# A minibinder against a helical site on a Colletotrichum EthD domain

A lone tyrosine stands among the histidines, charged groups and hydrophobic side chains of this largely helical site. It belongs to the target, an EthD domain-containing protein from Colletotrichum, which is paired here with a 63-residue minibinder.

Target sequence: MAYRLLLFLYRKDGITHAEFRDHYEYIHIPLTRELTGSLFPSLHARRYIERSPDGGANVLVGDKSAAGDECDAVVEIAFRDEEAARAFFAATNNGEVEDRLRKDTAHFLDRERMRVVKIGESFETRRDD

Starting binder sequence: MSEEQRRKFAEFLASLGFSEEQIERLLKVERAAYYARVAELYKEDPAYRRAFKKLFKKILKEQ

Predicted complex (target, then binder):
């Protein structure tokens, strides 16, 4: 049974959304892949919330006055099974690997606002085109 | 970005194997000051050097 997480990520104060995105995509993700090798998740999907010129989210429905409080990215992480997930967590929450990853996230990520939840059941419907 | 920061960043980019022309182009990228700050902290870290090299190659292709 796949082990899937959903992450809500906020950029560090003092950087732009573009700086957050570029650091995550081109620095942090490659670093994590190198440090974890075959333990890296089978899926790591980053979905960056679109920003207007003023820095707030492009809210299409709902209270637009809260656009500045929207997260910068919603991320799904999936592992083949719980054992794979626990191996990844053990490798990244220990020793030098943990130190390097935490030091790197401190440059672009607001860890106080970060939320990580376990995805339970997941359903998809696609058009049959 | 200060003149000293600019010089240090150019030296870093040269150490990654970028040409003088490529360095001039990279120094004009909107986010150059951010990358210069991070690079100065990790310029001797092999994993960071590989990541930056890939990043800057991608940026040059997009120009």
């Amino acid at each position: 049974m796949a082990y899937r997480l959903l992450l809500f990520l906020y950029r560090k104060d003092g950087i732009t959304h573009a700086e957050f995105r570029d650091h995550y995509e081109y620095i942090h993700i490659p670093l994590t892949r190198e440090l974890t090798g075959s333990l890296f998740p089978s899926l790591h999907a980053r979905r960056y919330i679109e920003r207007s010129p003023d820095g707030g989210a492009n809210v299409l429905v709902g209270d637009k006055s809260a656009a500045g409080d929207e997260c910068d990215a919603v991320v799904e992480i999936a592992f083949r099974d719980e054992e794979a997930a626990r191996a990844f967590f053990a490798a990244t929450n220990n020793g030098e690997v943990e130190d390097r990853l935490r030091k790197d996230t401190a440059h672009f990520l607001d860890r106080e606002r970060m939320r990580v939840v376990k995805i339970g059941e997941s359903f998809e419907t696609r058009r049959d085109d | 970005m200060s003149e000293e920061q600019r010089r240090k960043f150019a030296e870093f980019l040269a150490s990654l194997g970028f040409s003088e022309e490529q360095i001039e182009r990279l120094l004009k990228v909107e986010r150059a000051a951010y990358y210069a700050r991070v690079a100065e902290l990790y310029k001797e870290d092999p994993a960071y050097r590989r990541a930056f090299k890939k990043l800057f190659k991608k940026i040059l292709k997009e120009q």

All structures and binding outcomes here are computed predictions, with no experiment behind them. Each variant carries mutations in the binder and is compared with the template, meaning the best design up to that point.

## Charged contacts with target Glu34 and Arg100

Which direction does predicted binding move with Arg50Val? Downward. In the template, Arg50 on binder helix 4 lies against target Glu34 and forms a salt bridge with it. Valine is short and uncharged, so losing that pairing is a plausible cause, although the variant cannot be placed reliably on the target. Arg50 stays.

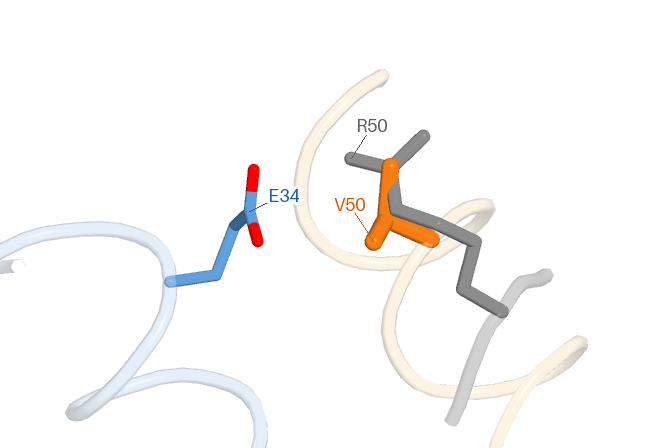
Arg50Val beside target Glu34, with the old side chain in gray, the new one in orange and the target in blue. Here and below, any dashes link polar atoms that lie close in one sampled model; a bond that most other predictions lack is treated as absent in the text.

How does Asp45Ile change modelled affinity for the target? It probably lowers it. Asp45, in the binder loop between helices 3 and 4, makes a salt bridge with target Arg100. The variant has no dependable bound structure, but isoleucine has no charge to offer the arginine, which may explain the decline. The template is unchanged.

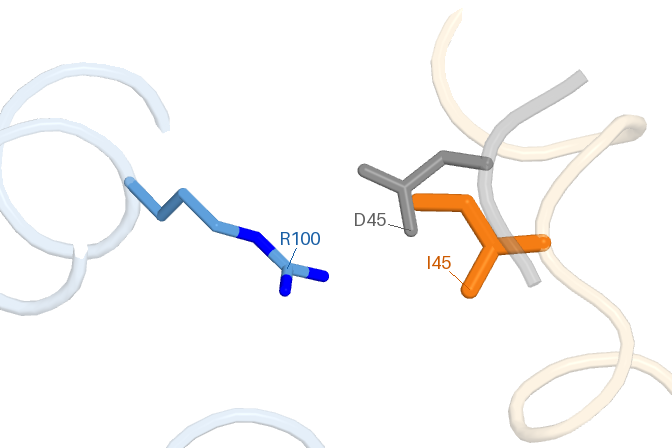
Asp45Ile shown with target Arg100.

## Around the target's histidines

Is Tyr34Val predicted to be a gain-of-affinity mutation? No, it reduces the expected affinity. Tyr34 on binder helix 3 rests against target Glu19 and His23 and hydrogen-bonds to the histidine. Valine lacks the reach, the ring and the hydroxyl, so it presumably cannot do the same work. How this variant would sit on the target is uncertain, and Tyr34 is retained.

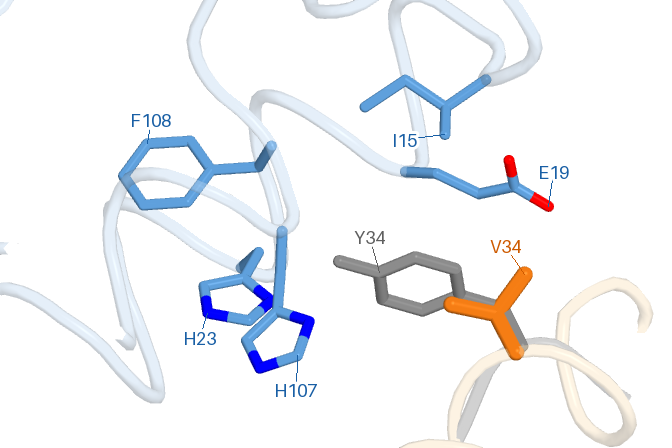
Tyr34Val, laid onto the template's pose, with target Ile15, Glu19, His23, His107 and Phe108.

Would you rate Tyr42His as positive, negative or null for affinity? Positive, and by a large predicted margin. The tyrosine in the binder loop contacts target His107 and hydrogen-bonds to it. Histidine keeps both interactions and also meets target Lys103, while binder Val38 gains contact with target His107. The smaller ring may let this region settle more closely without giving up its polar partner. This variant becomes the template.

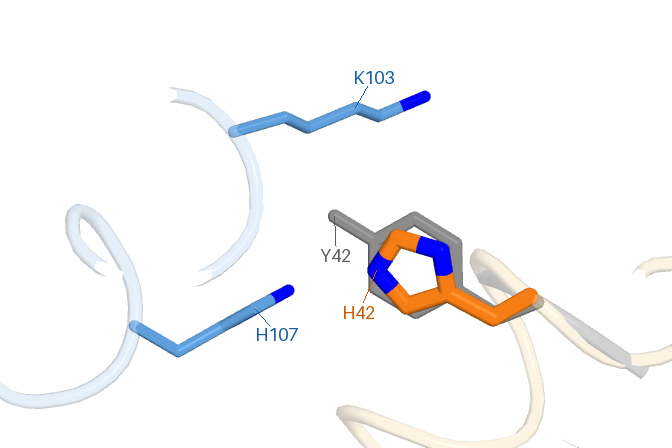
Tyr42His next to target Lys103 and His107.

## Binder helix 4 and the loop before it

Which way does computed binding move with Tyr48Leu? Sharply downward. Tyr48 on binder helix 4 lies against target Ile27, Leu31 and Asp104, with a hydrogen bond to the aspartate. Tyrosine seems suited to this mixed patch, offering a ring to the hydrophobic residues and a hydroxyl to the acid. Leucine is shorter and supplies only hydrophobic surface, and no trustworthy arrangement of the complex emerges with it. Tyr48 remains.

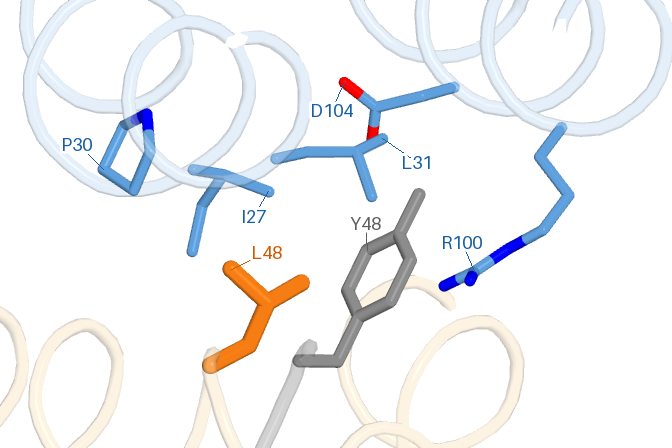
Tyr48Leu among target Ile27, Pro30, Leu31, Arg100 and Asp104.

How does Asp45Ser + Leu55Lys change predicted affinity? It probably lowers it a great deal. Serine removes the loop charge that pairs with target Arg100, and lysine puts a charge on binder helix 4 where leucine leans on target Tyr26. Either could be harmful. With the mutations made together and the binder's placement unresolved, the loss cannot be divided between them. Neither is carried forward.

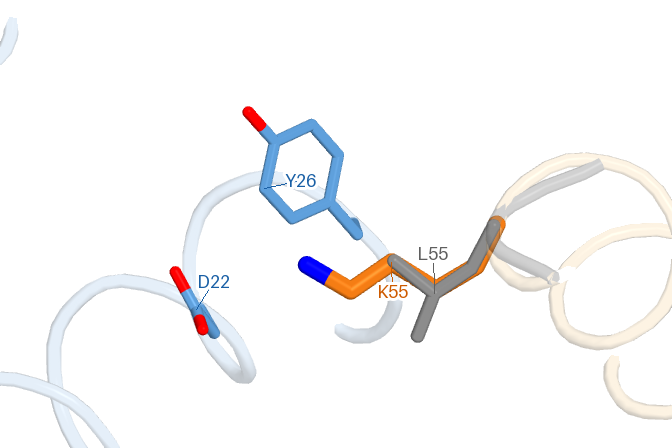
Leu55Lys, with the variant laid onto the template's pose, near target Asp22 and Tyr26.

Is Arg50Tyr expected to bring a gain in affinity? No, predicted affinity falls. Binder Arg50 holds its salt bridge to target Glu34 in the template, whereas tyrosine finds no lasting partner on the target. Since both a small and a large neutral side chain fare worse here, the position appears to need positive charge more than bulk. Arg50 is kept.

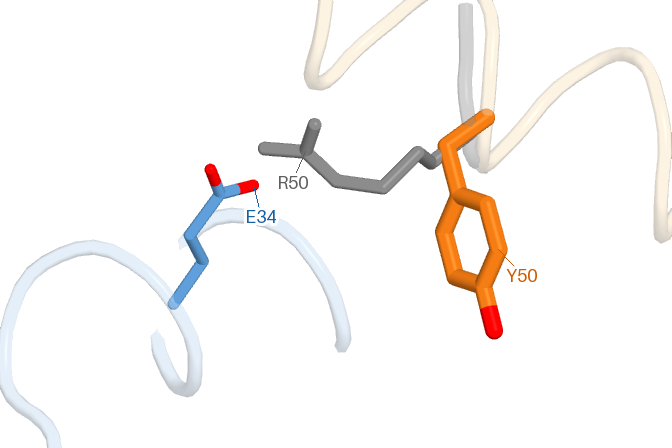
Arg50Tyr shown with target Glu34.

## Along the target helix from Ala18 to Leu31

Does Tyr35Phe rate as positive, negative or null for modelled affinity? Positive, most likely. Tyr35 on binder helix 3 hydrogen-bonds to target Asp22. Phenylalanine gives up that bond and instead nestles against target Asp22, His23 and Ile27, and binder Ala51 comes into contact with target Ile27 as well. Broader packing apparently outweighs the hydrogen bond, perhaps because water can satisfy the aspartate equally well. Phe35 joins the template.

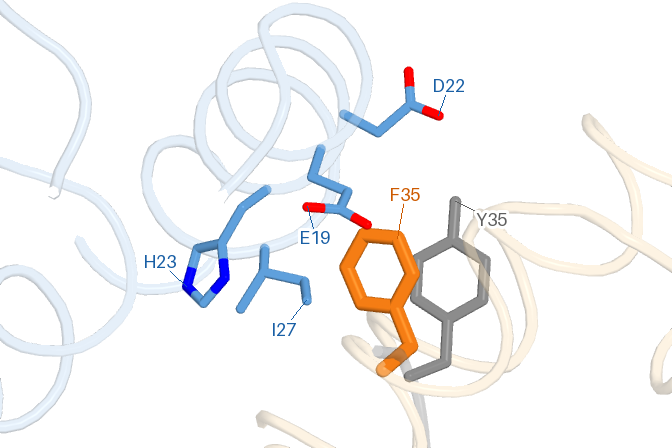
Tyr35Phe with target Glu19, Asp22, His23 and Ile27.

Which direction does predicted binding take with Glu30Asp + Leu55Phe? Upward. Binder position 30, in a loop, only grazes target Glu19 with either acid. At binder position 55, leucine in the current template touches target Asp22 and Tyr26, and so does phenylalanine. An aromatic ring may fit the target tyrosine better, but the unchanged contacts do not explain the gain, and neither mutation can take sole credit. Both enter the template.

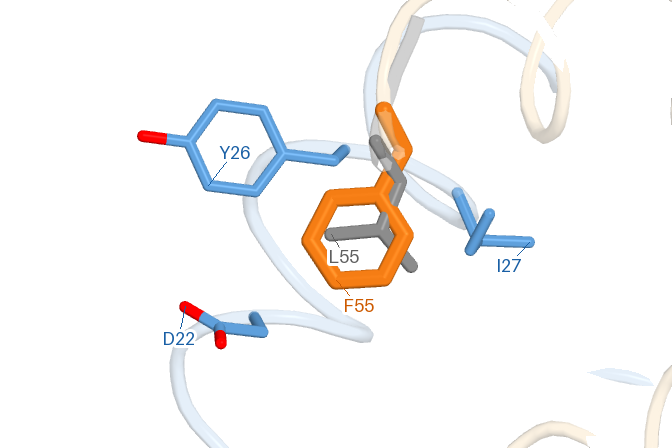
Leu55Phe beside target Asp22, Tyr26 and Ile27.

What does Ala51Leu + Phe55Gln do to computed affinity? It probably lowers it substantially. On binder helix 4, Leu51 keeps alanine's contact with target Ile27 and extends to target Leu31. Gln55 stays on target Tyr26 but trades target Asp22 for Pro30.

Binder helix 3 changes too. Its Tyr34 loses contact with target Ile15 and a hydrogen bond to the backbone of target His107, its Phe35 moves from target His23 to Tyr26 and Ile27, and its Arg37 gains a salt bridge with target Glu19. Added bulk, the missing ring or both may disturb the fit more than the new contacts repay. The template keeps Ala51 and Phe55.

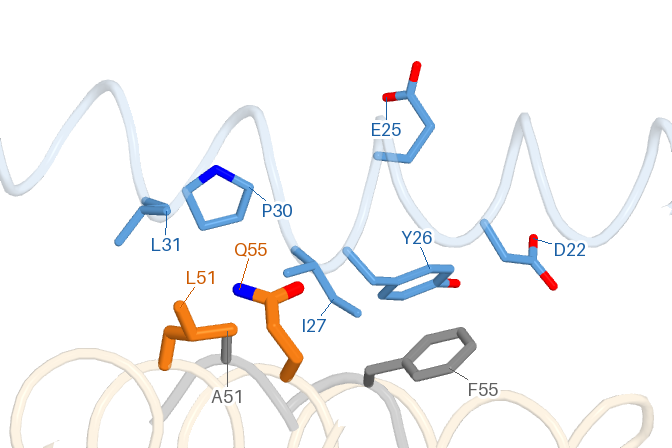
Ala51Leu + Phe55Gln with target Asp22, Glu25, Tyr26, Ile27, Pro30 and Leu31.

Is Arg31Asn a gain-of-affinity mutation in the prediction? No, expected affinity is about the same. Arg31 on binder helix 3 runs along target Ala18, Glu19 and Asp22 and forms a salt bridge with the aspartate, but it also lies near the positive charge of target Arg21. Asparagine touches target Glu19 and hydrogen-bonds to Asp22. That bond and relief from repulsion may together offset the lost salt bridge. With no clear advantage to the change, Arg31 stays.

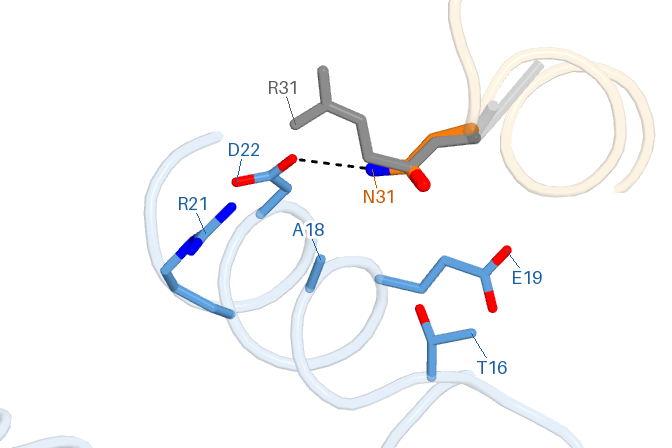
Arg31Asn near target Thr16, Ala18, Glu19, Arg21 and Asp22.

Should Phe55Ile be rated positive, negative or null for predicted affinity? Strongly negative, most likely. Isoleucine contacts target Asp22 and Tyr26, just as phenylalanine does. Elsewhere, binder Arg31 leaves target Ala18, and binder Phe35 slips from target Asp22 and His23 onto Ile27. A side chain that branches close to the backbone may seat the binder differently from a flat ring, suggesting that hydrophobicity alone is insufficient. Phe55 is retained.

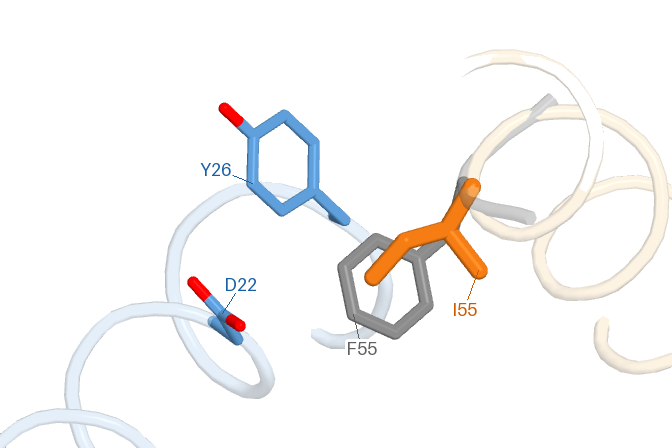
Phe55Ile against target Asp22 and Tyr26.

## Binder helix 3 and the loop after it

Which way is binding expected to move with Val38Ala? Steeply downward. Val38 on binder helix 3 touches both target His23 and His107. Alanine loses the former and scarcely reaches the latter. Trimming the side chain probably leaves a gap between the histidines, so the template keeps Val38.

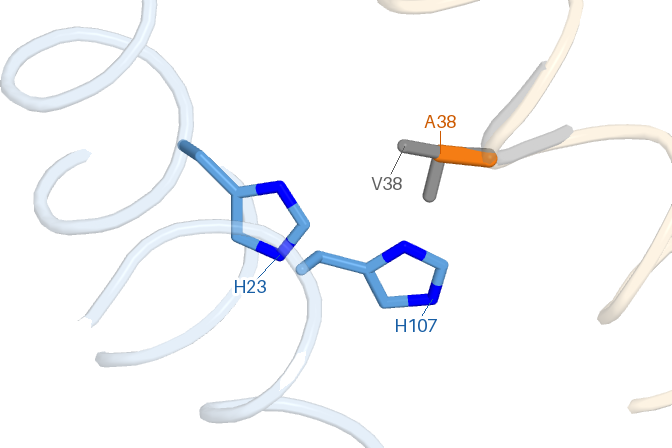
Val38Ala with target His23 and His107.

How does Asp45Trp alter modelled affinity? It probably lowers it. Tryptophan in the binder loop spreads over target Leu31, Leu35 and Arg100, and binder Phe55 gains contact with target Ile27, but the aspartate's salt bridge to target Arg100 is gone. Taken with Asp45Ile, this suggests that hydrophobic surface does not make up for the charge pair. Asp45 remains.

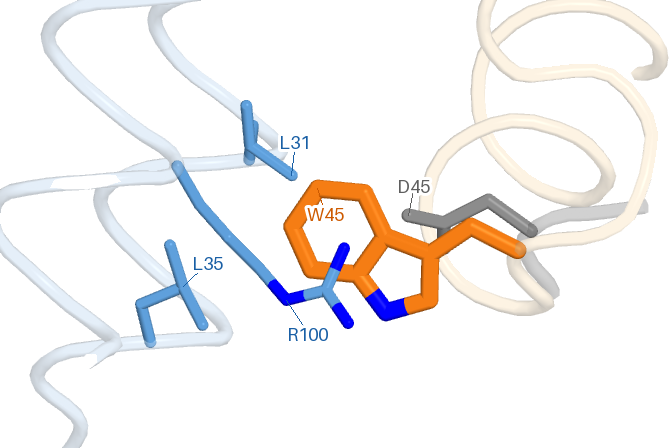
Asp45Trp beside target Leu31, Leu35 and Arg100.

Does Val38Asp give a predicted gain in affinity? No, computed affinity drops greatly. Like valine, aspartate touches target His23 and His107, and it adds a hydrogen bond to the latter. However, its charge sits close to that of target Asp104.

Binder His42 loses its packing and hydrogen bond with target His107 and meets target Asp104 instead. Binder Tyr34 and Leu41 pick up packing against target His107, while binder Arg31 loses target Ala18. Repulsion and the displaced His42 plausibly cost more than these additions return. Val38 stays.

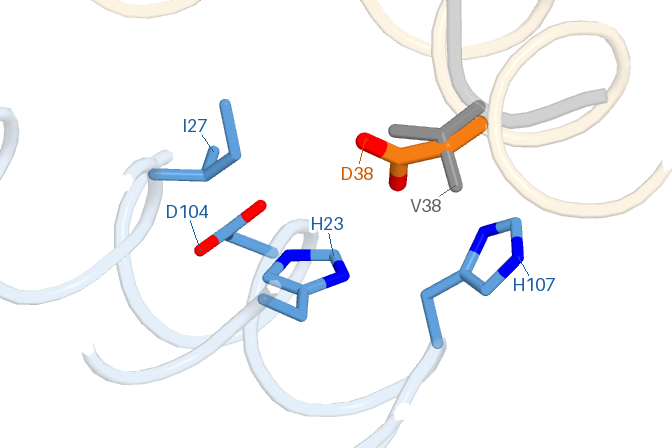
Val38Asp among target His23, Ile27, Asp104 and His107.

## Against target Tyr26

Would you call Phe55Asn positive, negative or null for expected affinity? Negative, most likely, and by a wide margin. Asparagine on binder helix 4 still touches target Tyr26 and hydrogen-bonds to its backbone, but lacks phenylalanine's contact with target Asp22. Binder Tyr34 loses target Ile15, binder Phe35 exchanges target Asp22 and His23 for Ile27, and binder Arg50 adds packing against target Glu34. Phe35 shifts in the same way with Phe55Ile, so the ring at position 55 may help hold the neighboring helix in place. The template is unchanged.

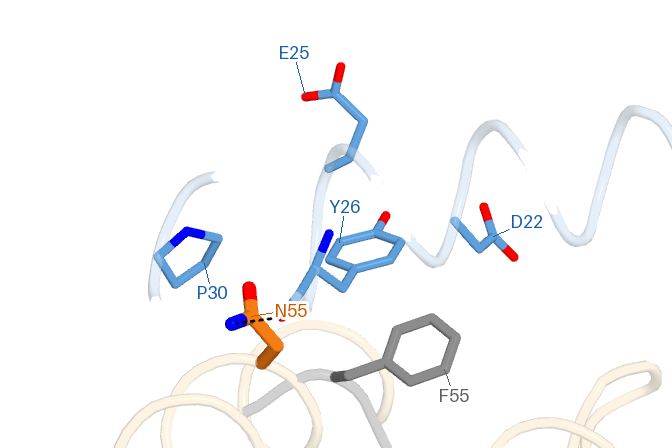
Phe55Asn with target Asp22, Glu25, Tyr26 and Pro30.

## The whole interface

The best design carries Glu30Asp + Tyr35Phe + Tyr42His + Leu55Phe. Its predicted binding is far better than that of the starting design, and its interface is modelled with confidence.

Final binder sequence: MSEEQRRKFAEFLASLGFSEEQIERLLKVDRAAYFARVAELHKEDPAYRRAFKKFFKKILKEQ

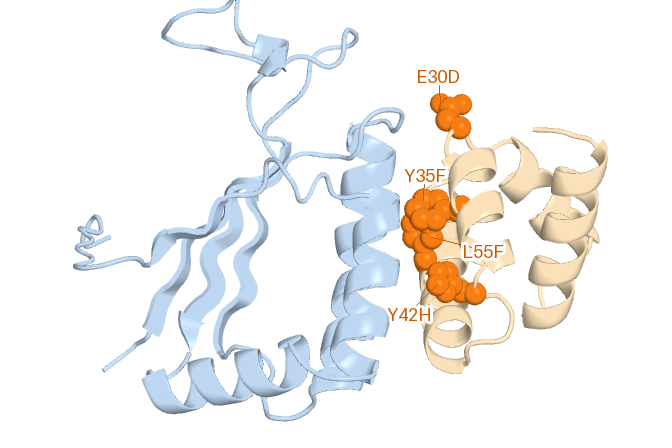
The final complex, with the target in pale blue, the binder in pale orange and side chains that differ from the start as orange spheres.

The predictions favor a binder with a closely fitted, largely aromatic center. On helix 3, that means Tyr34 to hydrogen-bond with target His23 and the His107 backbone, Phe35 to lie against target Asp22 and His23, and a compact, nonpolar Val38 between the target's histidines. On helix 4, it means Tyr48 to span target Ile27, Leu31 and Asp104, and Phe55 to meet target Asp22 and Tyr26.

Around that center, they favor binder His42 against target Lys103 and His107, an acid at binder position 45 for target Arg100, and arginine at binder position 50 for target Glu34. Binder position 31 accepts arginine or asparagine about equally.

They disfavor shrinking the binder side chains at positions 34, 38 and 48, neutralizing either 45 or 50, placing an acid at 38, and replacing the ring at 55 with isoleucine or a small polar group. An extra hydrogen bond or hydrophobic contact is not expected to help when it comes at the price of the surrounding fit.